Biochemist: The target is a bacterial MPN domain-containing protein: MELTSIIEVIRIKQEIREEMVALEHATLRSPACARSIAAPFIADDDREVFLVIMLNTKNRVIGVHRAHVGSVNSSIVHPREVFKCAILNNASCLVVCHQHPSGDPTPSREDIEVTERLHEAGQLVGIPVLDHLILGADESYVSMKQRGYMG

The starting binder is a nanobody, numbered sequentially along its chain: EVQLLESGGGEVQPGGSLRLSCAASGFTISDYYMSWYRQAPGKQREWVSVIDSGGITTYAESVKGRFTISRDNAKNTLYLQMSSLRAEDTAVYYCVREDVFYAAGQFINIQYWGQGTLVTVKP

A model of the two together, with the target as the first chain:
Amino acid sequence: MELTSIIEVIRIKQEIREEMVALEHATLRSPACARSIAAPFIADDDREVFLVIMLNTKNRVIGVHRAHVGSVNSSIVHPREVFKCAILNNASCLVVCHQHPSGDPTPSREDIEVTERLHEAGQLVGIPVLDHLILGADESYVSMKQRGYMG
Amino acid sequence: EVQLLESGGGEVQPGGSLRLSCAASGFTISDYYMSWYRQAPGKQREWVSVIDSGGITTYAESVKGRFTISRDNAKNTLYLQMSSLRAEDTAVYYCVREDVFYAAGQFINIQYWGQGTLVTVKP
């Protein structure tokens, strides 16, 4: 008479988009390269987008995940949302990025907190976050790793 | 060839001011992260300040409010304006261009260093 629900994970669902065809040859070598990879995923969206760029052991881009759409000034960019796609796709490491609508890439306190949390989670999970890029206007950006926010 | 030449060091009284200059050649300073580092006698090199390609500045806590990093893009020159100087600011100051790369799952920061300029704050 007592019944319980059992969840079995049986399928990873993937969505292939035409923009990703250009990414299949991308090797992520620099913050400028990461900005170029991110640009198509934020160019036509008037909202903030938090992107996860998944890399293999050769730094080739194996996927791009939009982990959050909307304001990043809250603590809703959670490690489980960033890492679930990375784990399922066997990413070796990540680069994450988002844009400031103001065009000023100066990190907020929330950006620093998110950066520290994702760094710590990546170390624990075994999928390092190499950098968190905050994208501003034109070609401006801030590397949170270079600024010393990622240990 | 990347070259960085610092100048403007010297002796100063406590509470005094100095402006350091770094003339860059072989590249355009506004395209890169440009930093000041310092090394006090017997100590390890420490970061002081950075100006990024977009002009955003960040400072070490020990110098915040007293030091100002800036650049003159027309002269391809980086500056560090130092004020309210203290004895613990005595060090050789280095101008550094920083290049960030990602390789084989690693963050790499390749640094190009100047020769340094000595700042001495008299006791």

Structural biologist: Every structure and outcome here is a model's prediction, not a laboratory measurement.

Biochemist: Does Phe107Leu do anything to binding at all?

Structural biologist: Yes, it is predicted to weaken it greatly. Phe107, in the binder's CDR3 loop, rests against the target's Asp131, Lys145 and Gln146. With leucine, the model cannot place the binder reliably, so a smaller, branched side chain seems a poor substitute for the flat ring. The starting design remains the current lead.

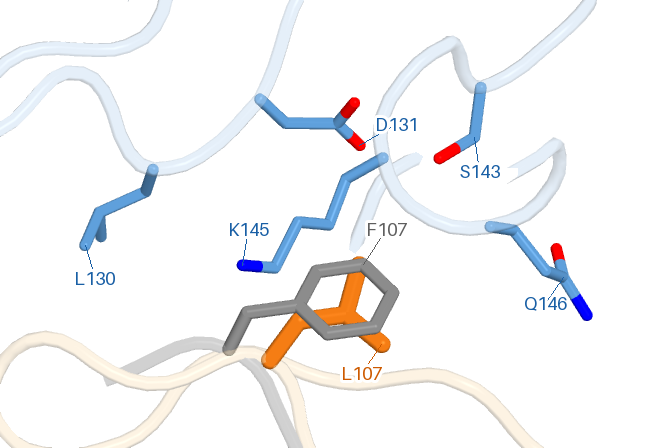
Phe107Leu near target Leu130, Asp131, Ser143, Lys145 and Gln146, with the old side chain gray, the new one orange and target residues blue. Each close-up shows one of several predicted models, with close polar atoms joined by dashes; only those that persist from model to model count as bonds in the text.

Biochemist: Do Tyr33Glu and Ala104Gly together weaken the interaction?

Structural biologist: No, the predicted interaction tightens considerably. In CDR1, Tyr33 lies against target Tyr141 and Gln146 and hydrogen-bonds to the backbone of Tyr141 and Ser143. Glu33 instead makes a hydrogen bond to Gln146 and a salt bridge with target Arg147. That arginine loses its hydrogen bond to binder Thr58 but gains the framework's Tyr37 and Trp47 as partners, while binder Ile56 meets target Ser140.

Position 104, in CDR3, only grazes the target either way. Charge pairing is therefore a tempting explanation, though the two mutations aren't separated. Both go into the current lead.

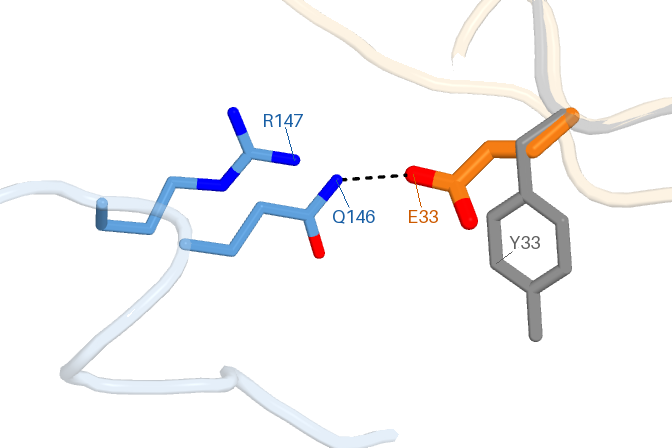
Tyr33Glu beside target Gln146 and Arg147, with the old binder laid onto the new pose.

Biochemist: Imagine a mutant differing from the current lead only by Gln111Arg. How would its affinity compare?

Structural biologist: Its predicted affinity is roughly unchanged. Gln111, in CDR3, has no consistent contact with the target. Arginine reaches the backbone of target Gln146 with a hydrogen bond, but binder Glu61 loses contact with target Thr106. An added hydrogen bond need not bring a net gain, and the mutation isn't kept.

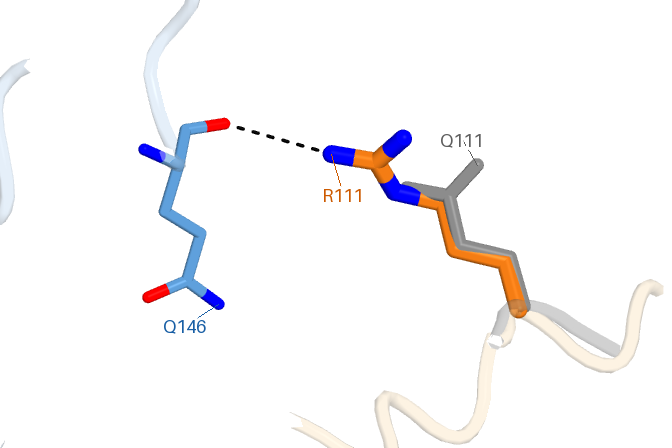
Gln111Arg beside target Gln146.

Biochemist: What's your best estimate: does Phe107Tyr strengthen, weaken or preserve binding?

Structural biologist: It weakens it severely, by this prediction. Tyrosine adds just a hydroxyl to the ring lying against target Asp131, Lys145 and Gln146, yet no dependable binding arrangement emerges. Taken with leucine, this suggests a site sensitive to both shape and polarity. Phe107 stays.

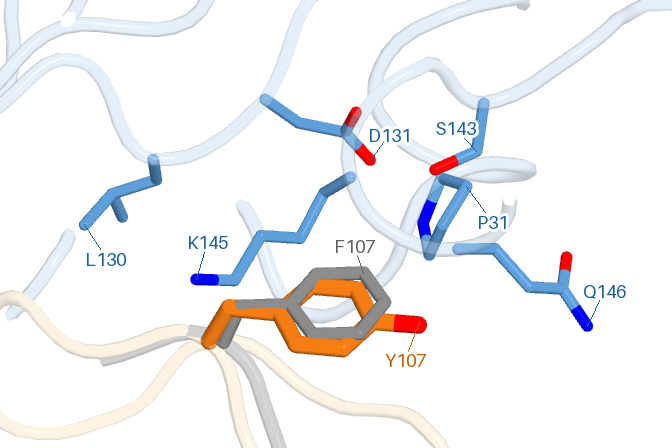
Phe107Tyr among target Pro31, Leu130, Asp131, Ser143, Lys145 and Gln146.

Biochemist: Give me a verdict on Phe101Ala: tighter, looser or the same?

Structural biologist: Looser, in the model. Phe101, in CDR3, only brushes target Arg29 and Ser30, and alanine still brushes Arg29, but the binder shifts. Its Glu33 trades a hydrogen bond to target Gln146 for simple packing, and its Tyr37 and Trp47 let go of target Arg147. New contacts, from binder Asp52 to Arg147 and binder Ser53 to target Ser140, apparently don't compensate. The ring may help hold the loop in shape, and it is retained.

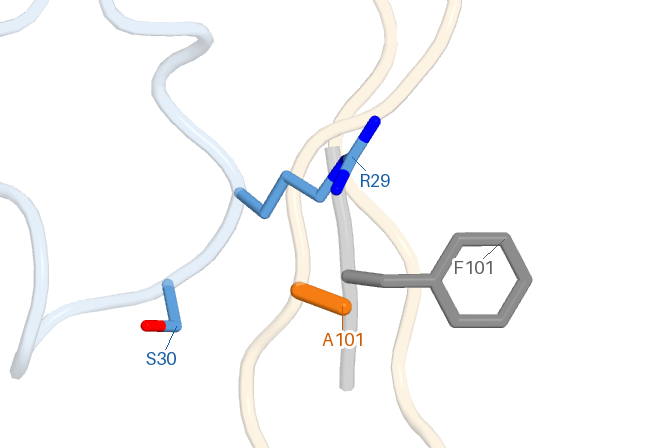
Phe101Ala near target Arg29 and Ser30.

Biochemist: Does combining Val100Asn with Phe101Tyr do anything to binding?

Structural biologist: Yes, predicted binding is much weaker. Val100, in CDR3, sits against target Pro31 and Gln146. Asparagine keeps those contacts and adds a hydrogen bond to Gln146, while Tyr101 stays as peripheral as phenylalanine. However, target Arg147 loses its salt bridges with binder Glu33 and Glu98 and its hydrogen bond with binder Tyr37. This mutant alone can't assign the blame, and neither mutation is kept.

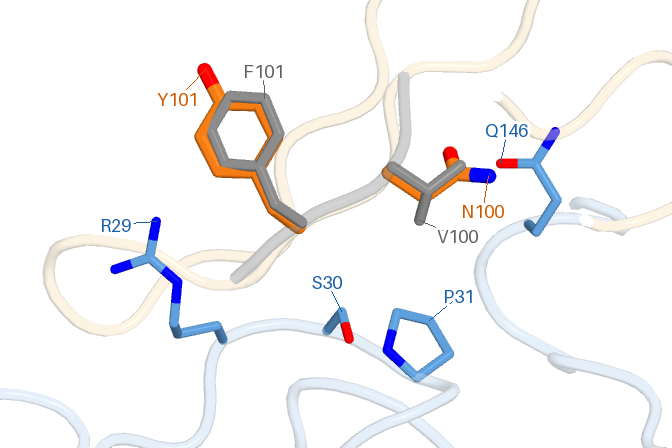
Val100Asn and Phe101Tyr with target Arg29, Ser30, Pro31 and Gln146.

Biochemist: Does Val100Asn alone weaken the interaction?

Structural biologist: Yes, sharply in the prediction, so it needs no help from Phe101Tyr. Asn100 still meets target Pro31 and Gln146, but binder Glu33 and Tyr37 lose their bonds to target Arg147, and binder Glu61 leaves target Thr106. A polar amide is costly to remove from water and probably suits the proline ring less well than valine does. Val100 stays.

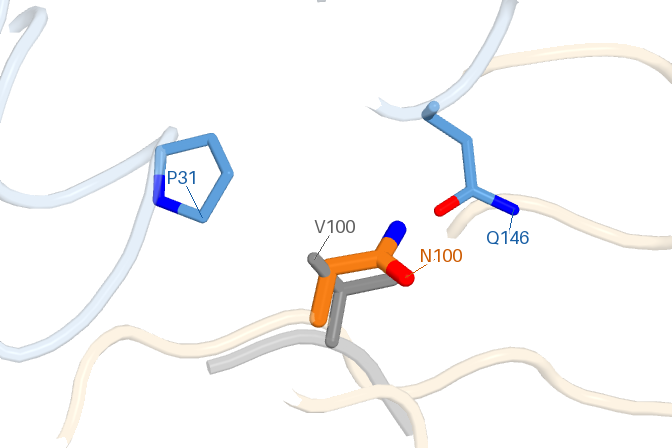
Val100Asn beside target Pro31 and Gln146.

Biochemist: Suppose the current lead carries Thr58Tyr and Val100Tyr. How does its affinity compare?

Structural biologist: Far lower affinity is expected. Thr58, in CDR2, skims target Tyr141 and Val142, while Val100 fits against target Pro31 and Gln146. With both tyrosines, the model finds no convincing complex, so there are no new contacts to interpret. Crowding by either large ring is plausible, and both are dropped.

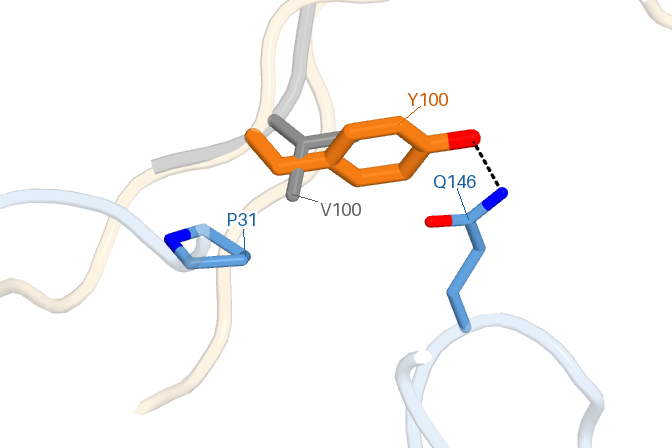
Val100Tyr beside target Pro31 and Gln146.

Biochemist: Would you estimate that Gly54Lys strengthens, weakens or preserves binding?

Structural biologist: It strengthens it, by the computed estimate. Gly54, in CDR2, has no side chain and no lasting target contact. Lysine reaches out to form a salt bridge with target Glu139, which probably explains the gain. Lys54 joins the current lead.

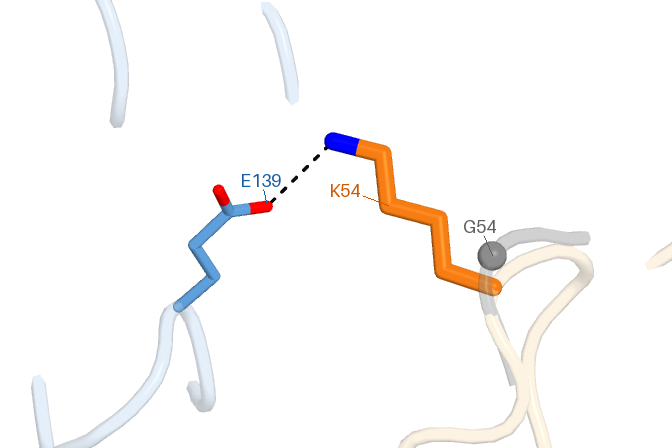
Gly54Lys beside target Glu139.

Biochemist: What's the verdict on Thr58Ile with Gly105Met: tighter, looser or the same?

Structural biologist: About the same, as modelled. Ile58 turns threonine's glancing contacts into packing against target Pro105 and Val142. In CDR3, Met105 lies against target Thr57, Ser92, Cys93 and Pro128, but glycine's backbone hydrogen bond to target Asn59 is gone. The gains and the loss may cancel, and the current lead is unchanged.

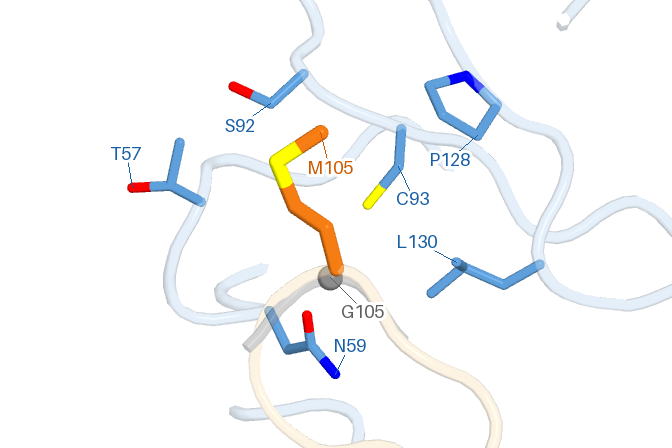
Gly105Met among target Thr57, Asn59, Ser92, Cys93, Pro128 and Leu130.

Biochemist: With Lys54 in place, does Val100Asn do anything to binding?

Structural biologist: Yes, it greatly weakens predicted binding. Asn100 keeps valine's contact with target Pro31 but not with Gln146, and binder Glu98 loses its salt bridge to target Arg147. The added lysine doesn't make asparagine tolerable, so valine remains.

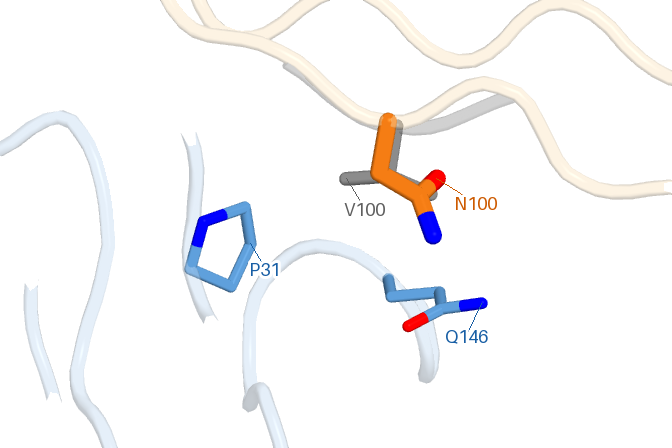
Val100Asn near target Pro31 and Gln146.

Biochemist: Does Ile56Tyr weaken the interaction with the target?

Structural biologist: Yes, the computed interaction is weaker. Ile56, in CDR2, leans on target Glu139 and Ser140. Tyrosine keeps Ser140 but exchanges Glu139 for target Asp138, hydrogen-bonding to its backbone. Meanwhile, binder Glu33 loses its salt bridge with target Arg147. Perhaps accommodating the larger ring disturbs that pairing. Ile56 is retained.

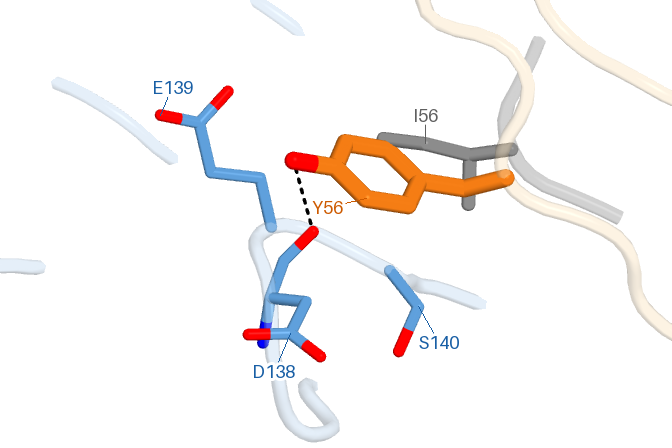
Ile56Tyr beside target Asp138, Glu139 and Ser140.

Biochemist: Picture the current lead with only Gly104Ser added. How would its affinity compare?

Structural biologist: Comparable affinity is predicted. Either residue at this CDR3 position makes only light contact with target Thr57 and Asn59. There seems to be room for a small side chain but little for it to do, so Gly104 stays.

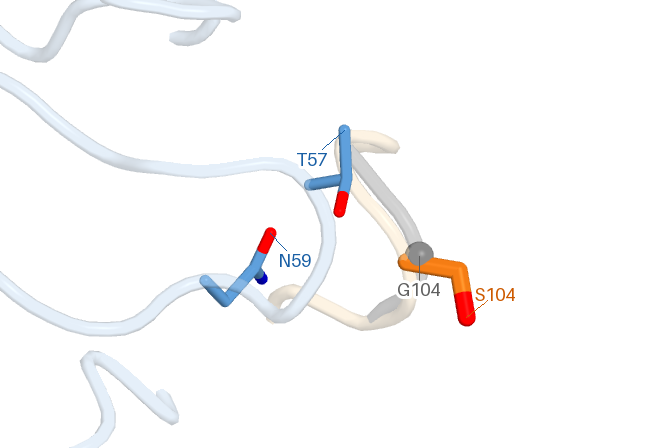
Gly104Ser near target Thr57 and Asn59.

Biochemist: What's your estimate for Val50Pro: is binding strengthened, weakened or preserved?

Structural biologist: Strengthened, according to the prediction. Val50, in CDR2, hardly reaches target Arg147, whereas proline settles against it. Binder Trp47 also gains a hydrogen bond to target Tyr149. The compact, rigid ring may fit the arginine better and adjust its neighbours. Pro50 enters the current lead.

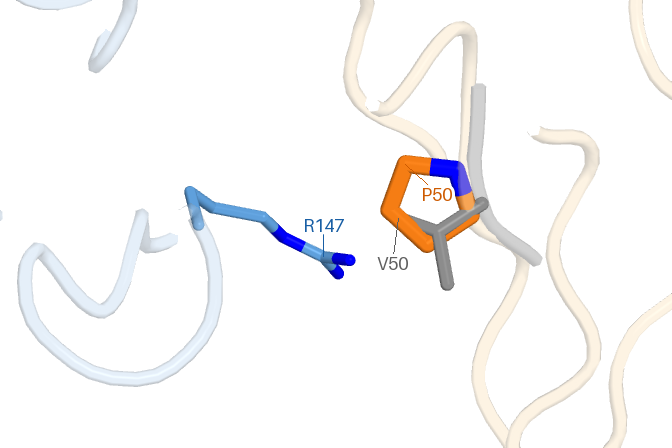
Val50Pro beside target Arg147.

Biochemist: And your verdict on Val100Asn in this background: tighter, looser or the same?

Structural biologist: Much looser, in the model. Asn100 contacts target Pro31 and Gln146 as valine does, and binder Phe107 even gains contact with Pro31, so the contacts don't explain the drop. A penalty for burying the amide would fit all the Asn100 mutants, but that is an inference. Val100 is kept.

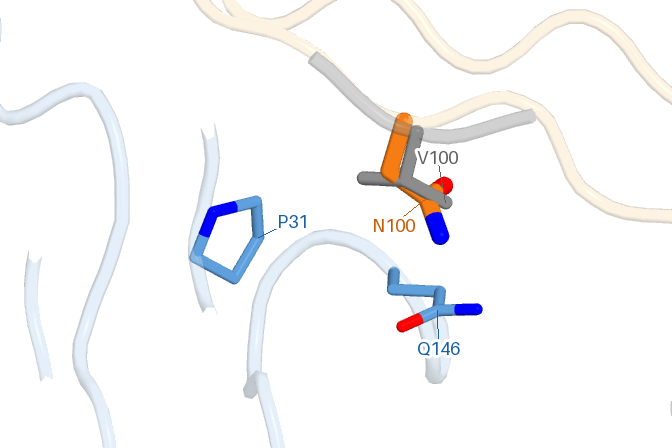
Val100Asn with target Pro31 and Gln146.

Biochemist: Which design comes out best overall?

Structural biologist: The one carrying Tyr33Glu, Val50Pro, Gly54Lys and Ala104Gly, predicted to bind far better than the start, with a confidently modelled interface: EVQLLESGGGEVQPGGSLRLSCAASGFTISDYEMSWYRQAPGKQREWVSPIDSKGITTYAESVKGRFTISRDNAKNTLYLQMSSLRAEDTAVYYCVREDVFYAGGQFINIQYWGQGTLVTVKP

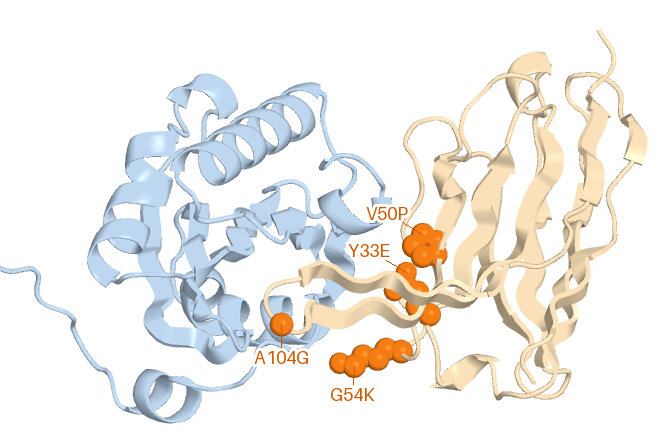
The whole final complex, with the target pale blue, the binder pale orange and side chains that differ from the start as orange spheres.

Biochemist: So what does this target want from a binder?

Structural biologist: The predictions favor surrounding target Arg147. The binder supplies negative charges at Glu33 and Glu98, a hydrogen bond from Tyr37, and packing from Trp47 and Pro50. Both glutamates also hydrogen-bond to target Gln146. A positive charge at binder position 54 suits target Glu139, despite target Arg35 nearby, and binder Lys64 pairs with target Asp104.

In CDR3, they favor a small nonpolar valine at 100 and phenylalanine at 101 and 107. Binder Tyr102 nestles along target Leu28 through Pro31 and hydrogen-bonds to Arg29, Asn59 and Asp131, though no mutant tests it. Binder positions 104 and 111 tolerate serine and arginine, respectively, without benefit.

They argue against asparagine at binder position 100, alanine at 101, leucine or tyrosine at 107, and tyrosine in place of Ile56. More broadly, they disfavor gaining a contact at the expense of the network around the target's Arg147.